# Replacements in a minibinder against an ECF sigma factor

The target is an RNA polymerase sigma-70 factor of the ECF subfamily, from Eubacteriales.

Target sequence: MINNERMVVLVRQAKLGDAHSFAELYTDVYQDLYRTALYTLGNADDAENVVSDTVLDAYAGISRLYDEKKFRAWIFRILSNKCNRKIREYVKKREREAEQSIDDMAETLAAKGNAMEQAENKTLVQKAFSVLTDEEKKIVTLTIYGEYNSGEVAGLMNLNRNTVRSKYARALAKMRECLGGMALAQSN

Starting binder sequence: MKEEIIKGATEILKLLQEFLKTYKEQMKDWPGMSEEERKEVKENYEYDRNELKELLIDLWRKYRN

Every structure and binding outcome here is an in silico prediction, not a measurement.

## Round 1: K14E

We begin by reversing a charge on the binder's first helix, where K14 only grazes the target's A19. Applied to the starting design, K14E is predicted to be roughly binding-neutral. The glutamate brushes A19 just as lightly, and with no charged partner in contact, the sign of the charge probably matters little. We keep the lysine.

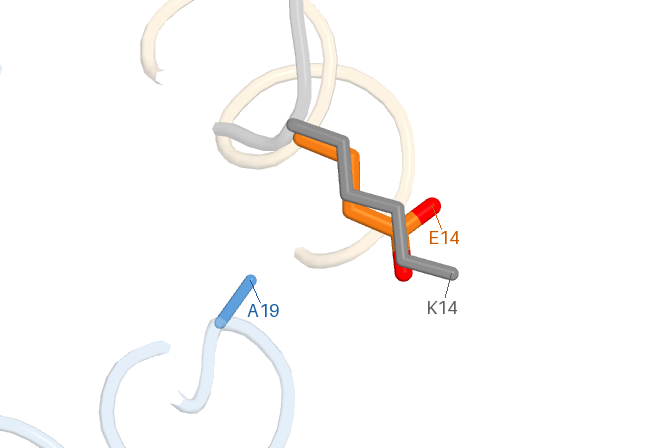
Binder replacement K14E beside target A19, with the old side chain in gray, the new one in orange and the target in blue. Each close-up shows one of several predicted models, with close polar atoms joined by dashes; a bond that most other predictions lack is treated as absent in the text.

## Round 2: L16A

Binder L16, also on the first helix, packs against the target's L56 and Y59, and this round trims it to alanine. L16A is expected to improve binding, and it gives us a new best design so far.

The alanine hardly reaches target L56, and the binder shifts its pose. On its second helix, K53 picks up packing with target L56, while K53 and I57 both stop packing against target N49. Removing hydrophobic contact usually costs something, so my reading is that the leucine was propping the binder in a less favorable position.

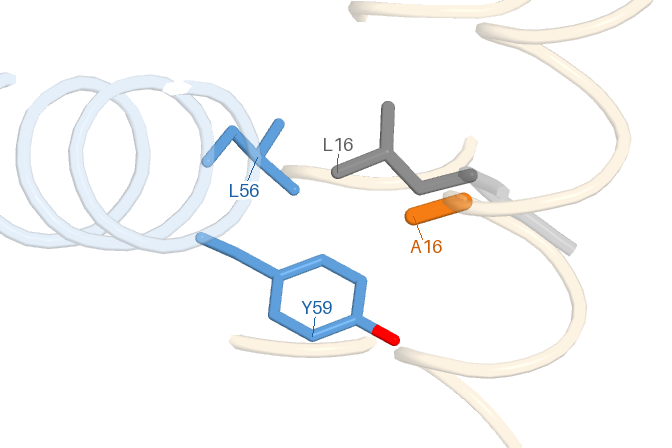
Binder replacement L16A with target L56 and Y59.

## Round 3: F19L

F19 belongs to the binder's first helix and makes no steady contact with the target. The F19L variant, built from the best design so far, is predicted to be neither clearly stronger nor weaker as a binder. The leucine finds no regular partner either, although the pose moves and binder R64 loses a hydrogen bond to target Y34. That bond seems dispensable. F19 stays.

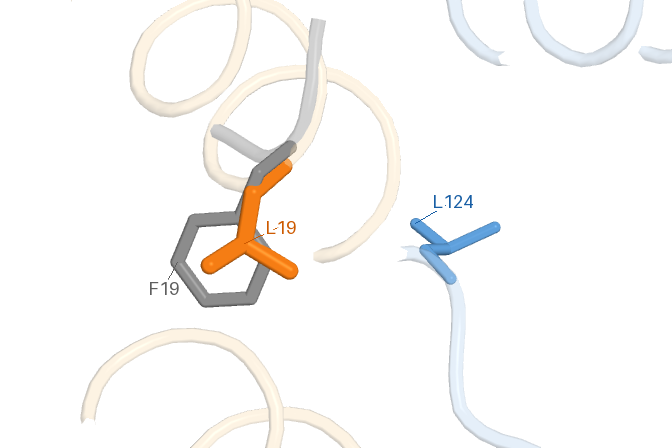
Binder replacement F19L, with the old binder laid onto the new pose and target L124 drawn.

## Round 4: K53F

On the binder's second helix, K53 forms a salt bridge with target D53, hydrogen-bonds to N49 and packs against S52, D53 and L56. Here's the takeaway for K53F: predicted binding deteriorates sharply.

The complex no longer has a reliable pose, so there are no new contacts to interpret. I suspect a broad, rigid ring cannot fit where a slender, flexible chain lay against this largely polar surface. The lysine's polar contacts go too, but this round cannot tell us whether they matter. We retain K53.

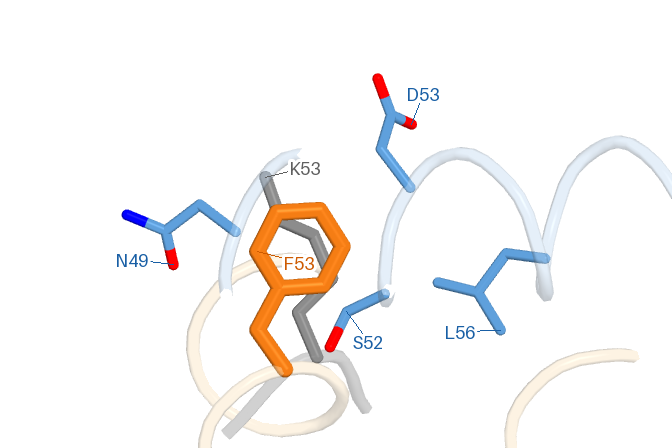
Binder replacement K53F with target N49, S52, D53 and L56.

## Round 5: I57Y

One turn along, binder I57 packs against the target's E48. Relative to the best design so far, I57Y makes a poorer binder in the prediction.

The tyrosine still packs on E48 and adds a hydrogen bond to target D45. However, binder R61 loses its salt bridges to both of those acids, along with its packing on E48. The likely explanation is that the tyrosine displaces the arginine, trading two charge pairs for one hydrogen bond. I57 stays.

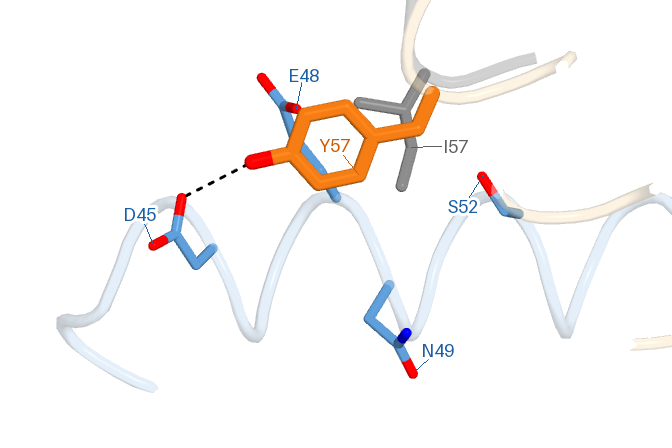
Binder replacement I57Y with target D45, E48, N49 and S52.

## Round 6: K2M

K2, in the loop at the binder's N-terminus, rests against target T27. As a variant of the best design so far, K2M is predicted to bind about equally well. Methionine rests on T27 too, which suggests that this contact uses the length of the side chain and has little need for its charge. We leave the lysine in place.

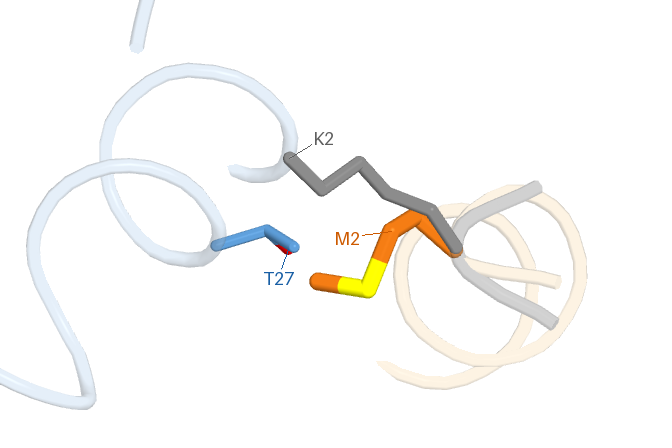
Binder replacement K2M with target T27.

## Round 7: R64N

In the binder's C-terminal loop, R64 forms a salt bridge with target E48 and both packs against and hydrogen-bonds to Y34. Applied to the best design so far, R64N comes out about binding-neutral in the calculation.

The shorter asparagine gives up those contacts and hydrogen-bonds to target Q31, with a shift in pose. Either the new bond compensates or this end of the binder contributes little. R64 is retained.

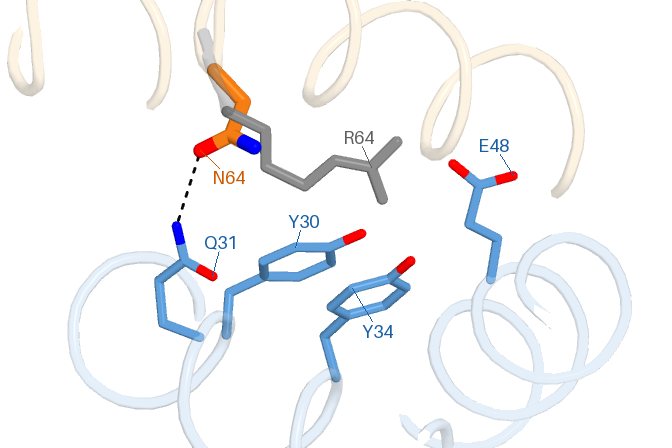
Binder replacement R64N with target Y30, Q31, Y34 and E48.

## Round 8: A16L and R64I

This round pairs A16L, at a binder alanine that just brushes target L56, with R64I, at the arginine that engages target Y34 and E48. Together they are expected to weaken binding.

L16 again packs on target L56 and Y59, and binder I57 regains its contact with target N49, much as in the starting design. I64 packs on target Y30 and makes no polar contacts. Since alanine beat leucine in round 2, the returning leucine is the natural suspect, but I64 is never tested alone and may share the cost. Neither is kept.

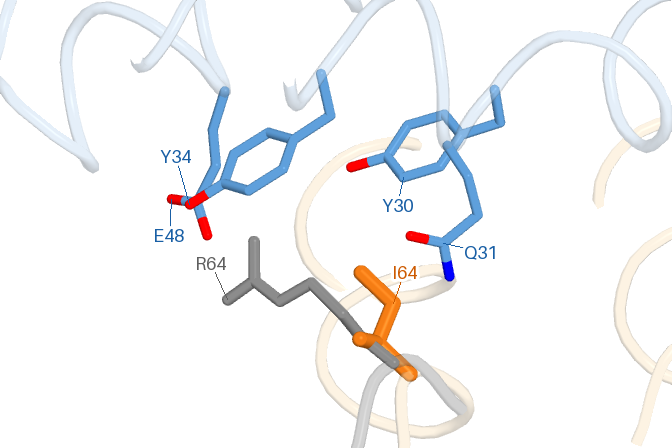
Binder replacement R64I with target Y30, Q31, Y34 and E48.

## Round 9: L13F

Binder L13, in the middle of the first helix, packs against the target's F22, A23 and Y59. The L13F variant, built from the best design so far, is predicted to be the stronger binder, and we carry it forward.

The phenylalanine keeps those partners, extends to target A19, Y26 and V55, and makes a backbone hydrogen bond to Y59. As the pose adjusts, binder I5 reaches target Y30 and binder A16 and Q17 pack on Y59, while binder R64 lets go of Y34. The target offers a hydrophobic hollow lined with aromatics here, and the ring probably fills it more completely than leucine does.

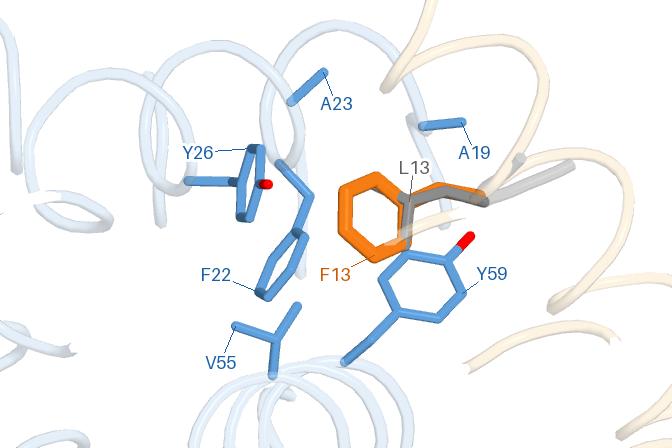
Binder replacement L13F with target A19, F22, A23, Y26, V55 and Y59.

## Round 10: A9F and R61Y

Binder A9 lies against target A23 and Y26, while R61, on the second helix, forms salt bridges with target D45 and E48 and packs on E48. Here's the takeaway for A9F with R61Y: computed binding deteriorates.

F9 reaches only the partners the alanine already had. Y61 packs on and hydrogen-bonds to E48, but cannot replace the charge pairs. Elsewhere, binder I5 loses target T27 and binder L56 loses target Y26. The ring at position 9 may wedge the surfaces apart, the lost salt bridges may hurt, or both. We drop the pair.

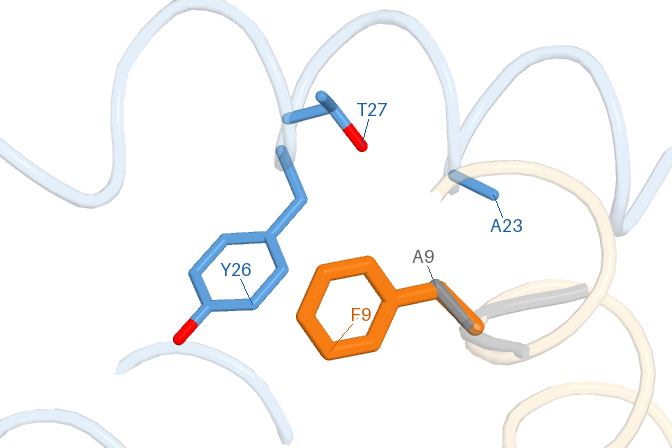
Binder replacement A9F with target A23, Y26 and T27.

## Round 11: I6M and T10A

On the binder's first helix, I6 packs against target H20, E24 and T27, and T10 against A19 and H20. Relative to the best design so far, I6M with T10A gives a roughly equivalent binder in the prediction.

M6 lies on target A23 and E24, and A10 keeps only H20. Binder L56 gains target V55, but binder I5 loses T27, and Y59 on the target loses both its hydrogen bond with F13 and its packing with Q17. This part of the interface seems able to rearrange at little net cost, though the two replacements could also offset each other. Neither is kept.

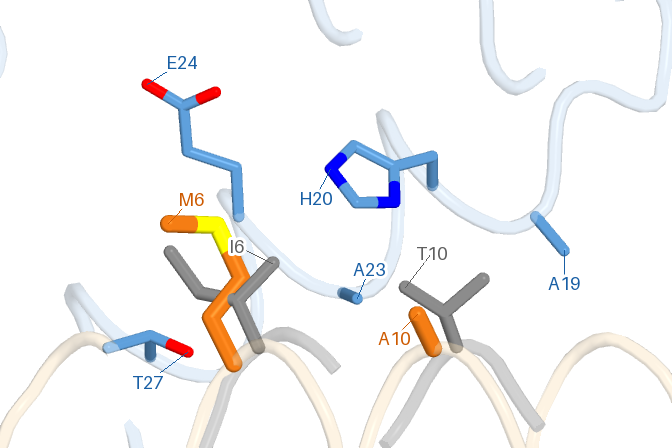
Binder replacements I6M and T10A with target A19, H20, A23, E24 and T27.

## Round 12: D58A

D58 sits on the binder's second helix without any lasting target contact. As a variant of the best design so far, D58A is predicted to be about as effective a binder. The pose shifts, but the alanine also stays clear of the target, which probably explains the indifference. D58 remains.

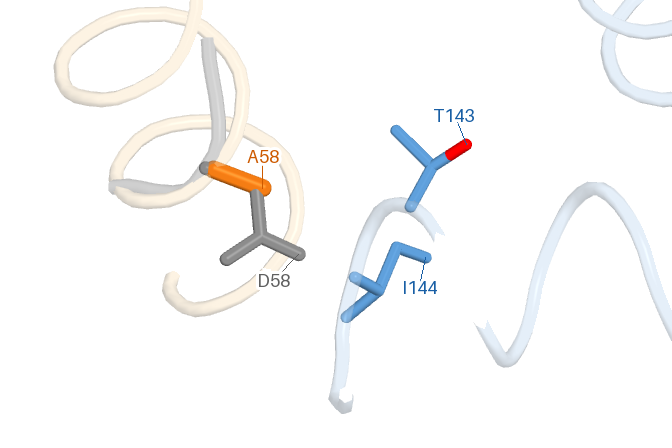
Binder replacement D58A, with the old binder laid onto the new pose and target T143 and I144 drawn.

## Round 13: K53M

We return to binder K53, which now packs on target S52 and D53 and keeps its salt bridge with D53. Applied to the best design so far, K53M is predicted to be approximately binding-neutral.

Methionine packs against target N49, S52 and D53, with no salt bridge. The charge therefore looks dispensable, and the damage in round 4 more likely came from the ring's shape, although the binder has changed in between. We keep the lysine.

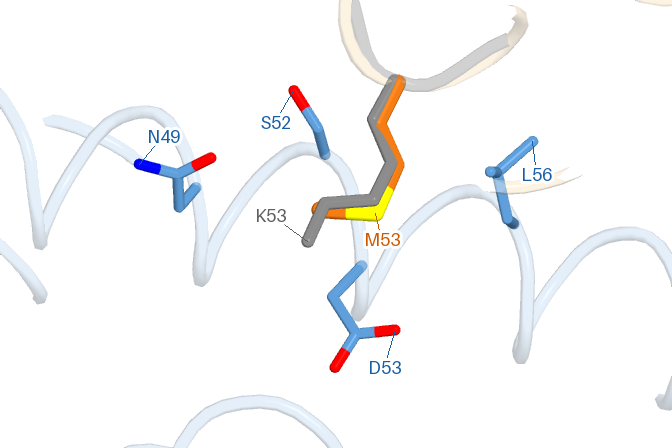
Binder replacement K53M with target N49, S52, D53 and L56.

## Round 14: G8E and Q17G

Both replacements fall on the binder's first helix. G8 has no steady target contact, whereas Q17 packs on target Y59 and hydrogen-bonds to the backbone of target G17. G8E with Q17G is expected to improve binding, and the pair enters the best design so far.

E8 makes no steady contact, and the new glycine only skims Y59. On the second helix, binder L56 gains target V55 and binder L59 gains target Y26, while R61 stops packing on target E48. Glutamate favors a helix more than glycine does, and removing the glutamine may let the binder settle differently. The contacts do not decide the matter, and neither replacement can be credited alone.

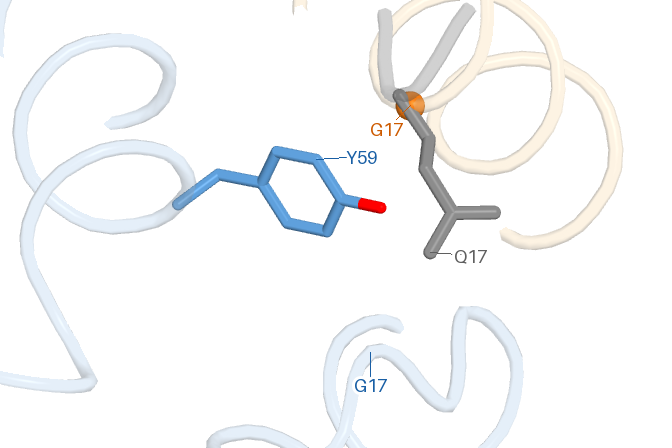
Binder replacement Q17G with target G17 and Y59.

## Round 15: A16T

Binder A16 now packs against target Y59. The A16T variant, built from the best design so far, is predicted to be neither appreciably stronger nor weaker. Threonine makes the same contact, so there seems to be room for a modest side chain, even though leucine was less favorable earlier. We keep the alanine.

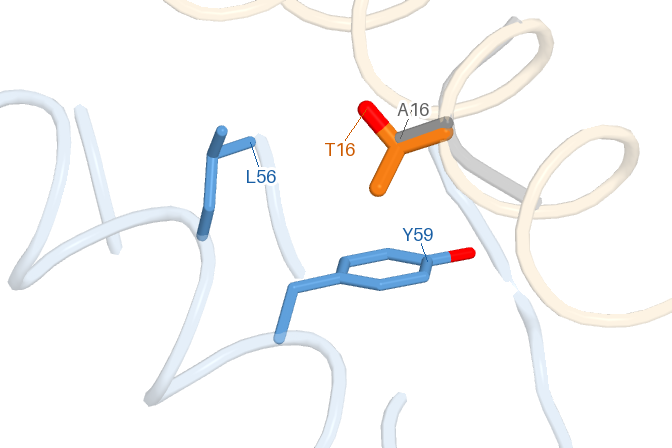
Binder replacement A16T with target L56 and Y59.

## The final design and what the target wants

The best design overall carries G8E, L13F, L16A and Q17G. It is predicted to bind far better than the starting design, and its interface is modelled with confidence.

Final binder sequence: MKEEIIKEATEIFKLAGEFLKTYKEQMKDWPGMSEEERKEVKENYEYDRNELKELLIDLWRKYRN

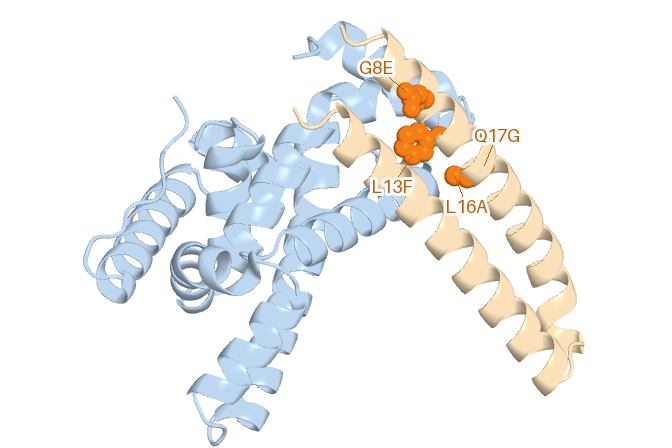
The final complex, with the target in pale blue, the binder in pale orange and the side chains that differ from the start as orange spheres.

The predictions favor a two-helix binder with a hydrophobic center and charged contacts alongside it. On the first helix, they favor phenylalanine at position 13, filling the hollow formed by target A19, F22, A23, Y26, V55 and Y59, and a small residue, alanine or threonine, at 16. Alanine at 9 is the cautious choice, and E8 and G17 are supported only as a pair.

On the second helix, position 53 suits a slender, flexible chain, either lysine or methionine. Isoleucine at 57 leaves room for R61 to pair with target D45 and E48. Binder R49 forms salt bridges with target D53 and D57, binder L56 packs on target Y26, S52, V55 and L56, and binder W60 lies against target Y30, Y34 and E48. Those three are never replaced, so their importance is inferred from contacts alone.

Binder positions 2, 14, 19, 58 and 64 tolerate the single replacements tried, as do 6 and 10 when changed together. The predictions argue against leucine at 16, phenylalanine at 53, tyrosine at 57 and the combination of A9F with R61Y. Of the aromatic rings introduced, they reward only the one at 13, where the target appears to have a hydrophobic hollow ready for it.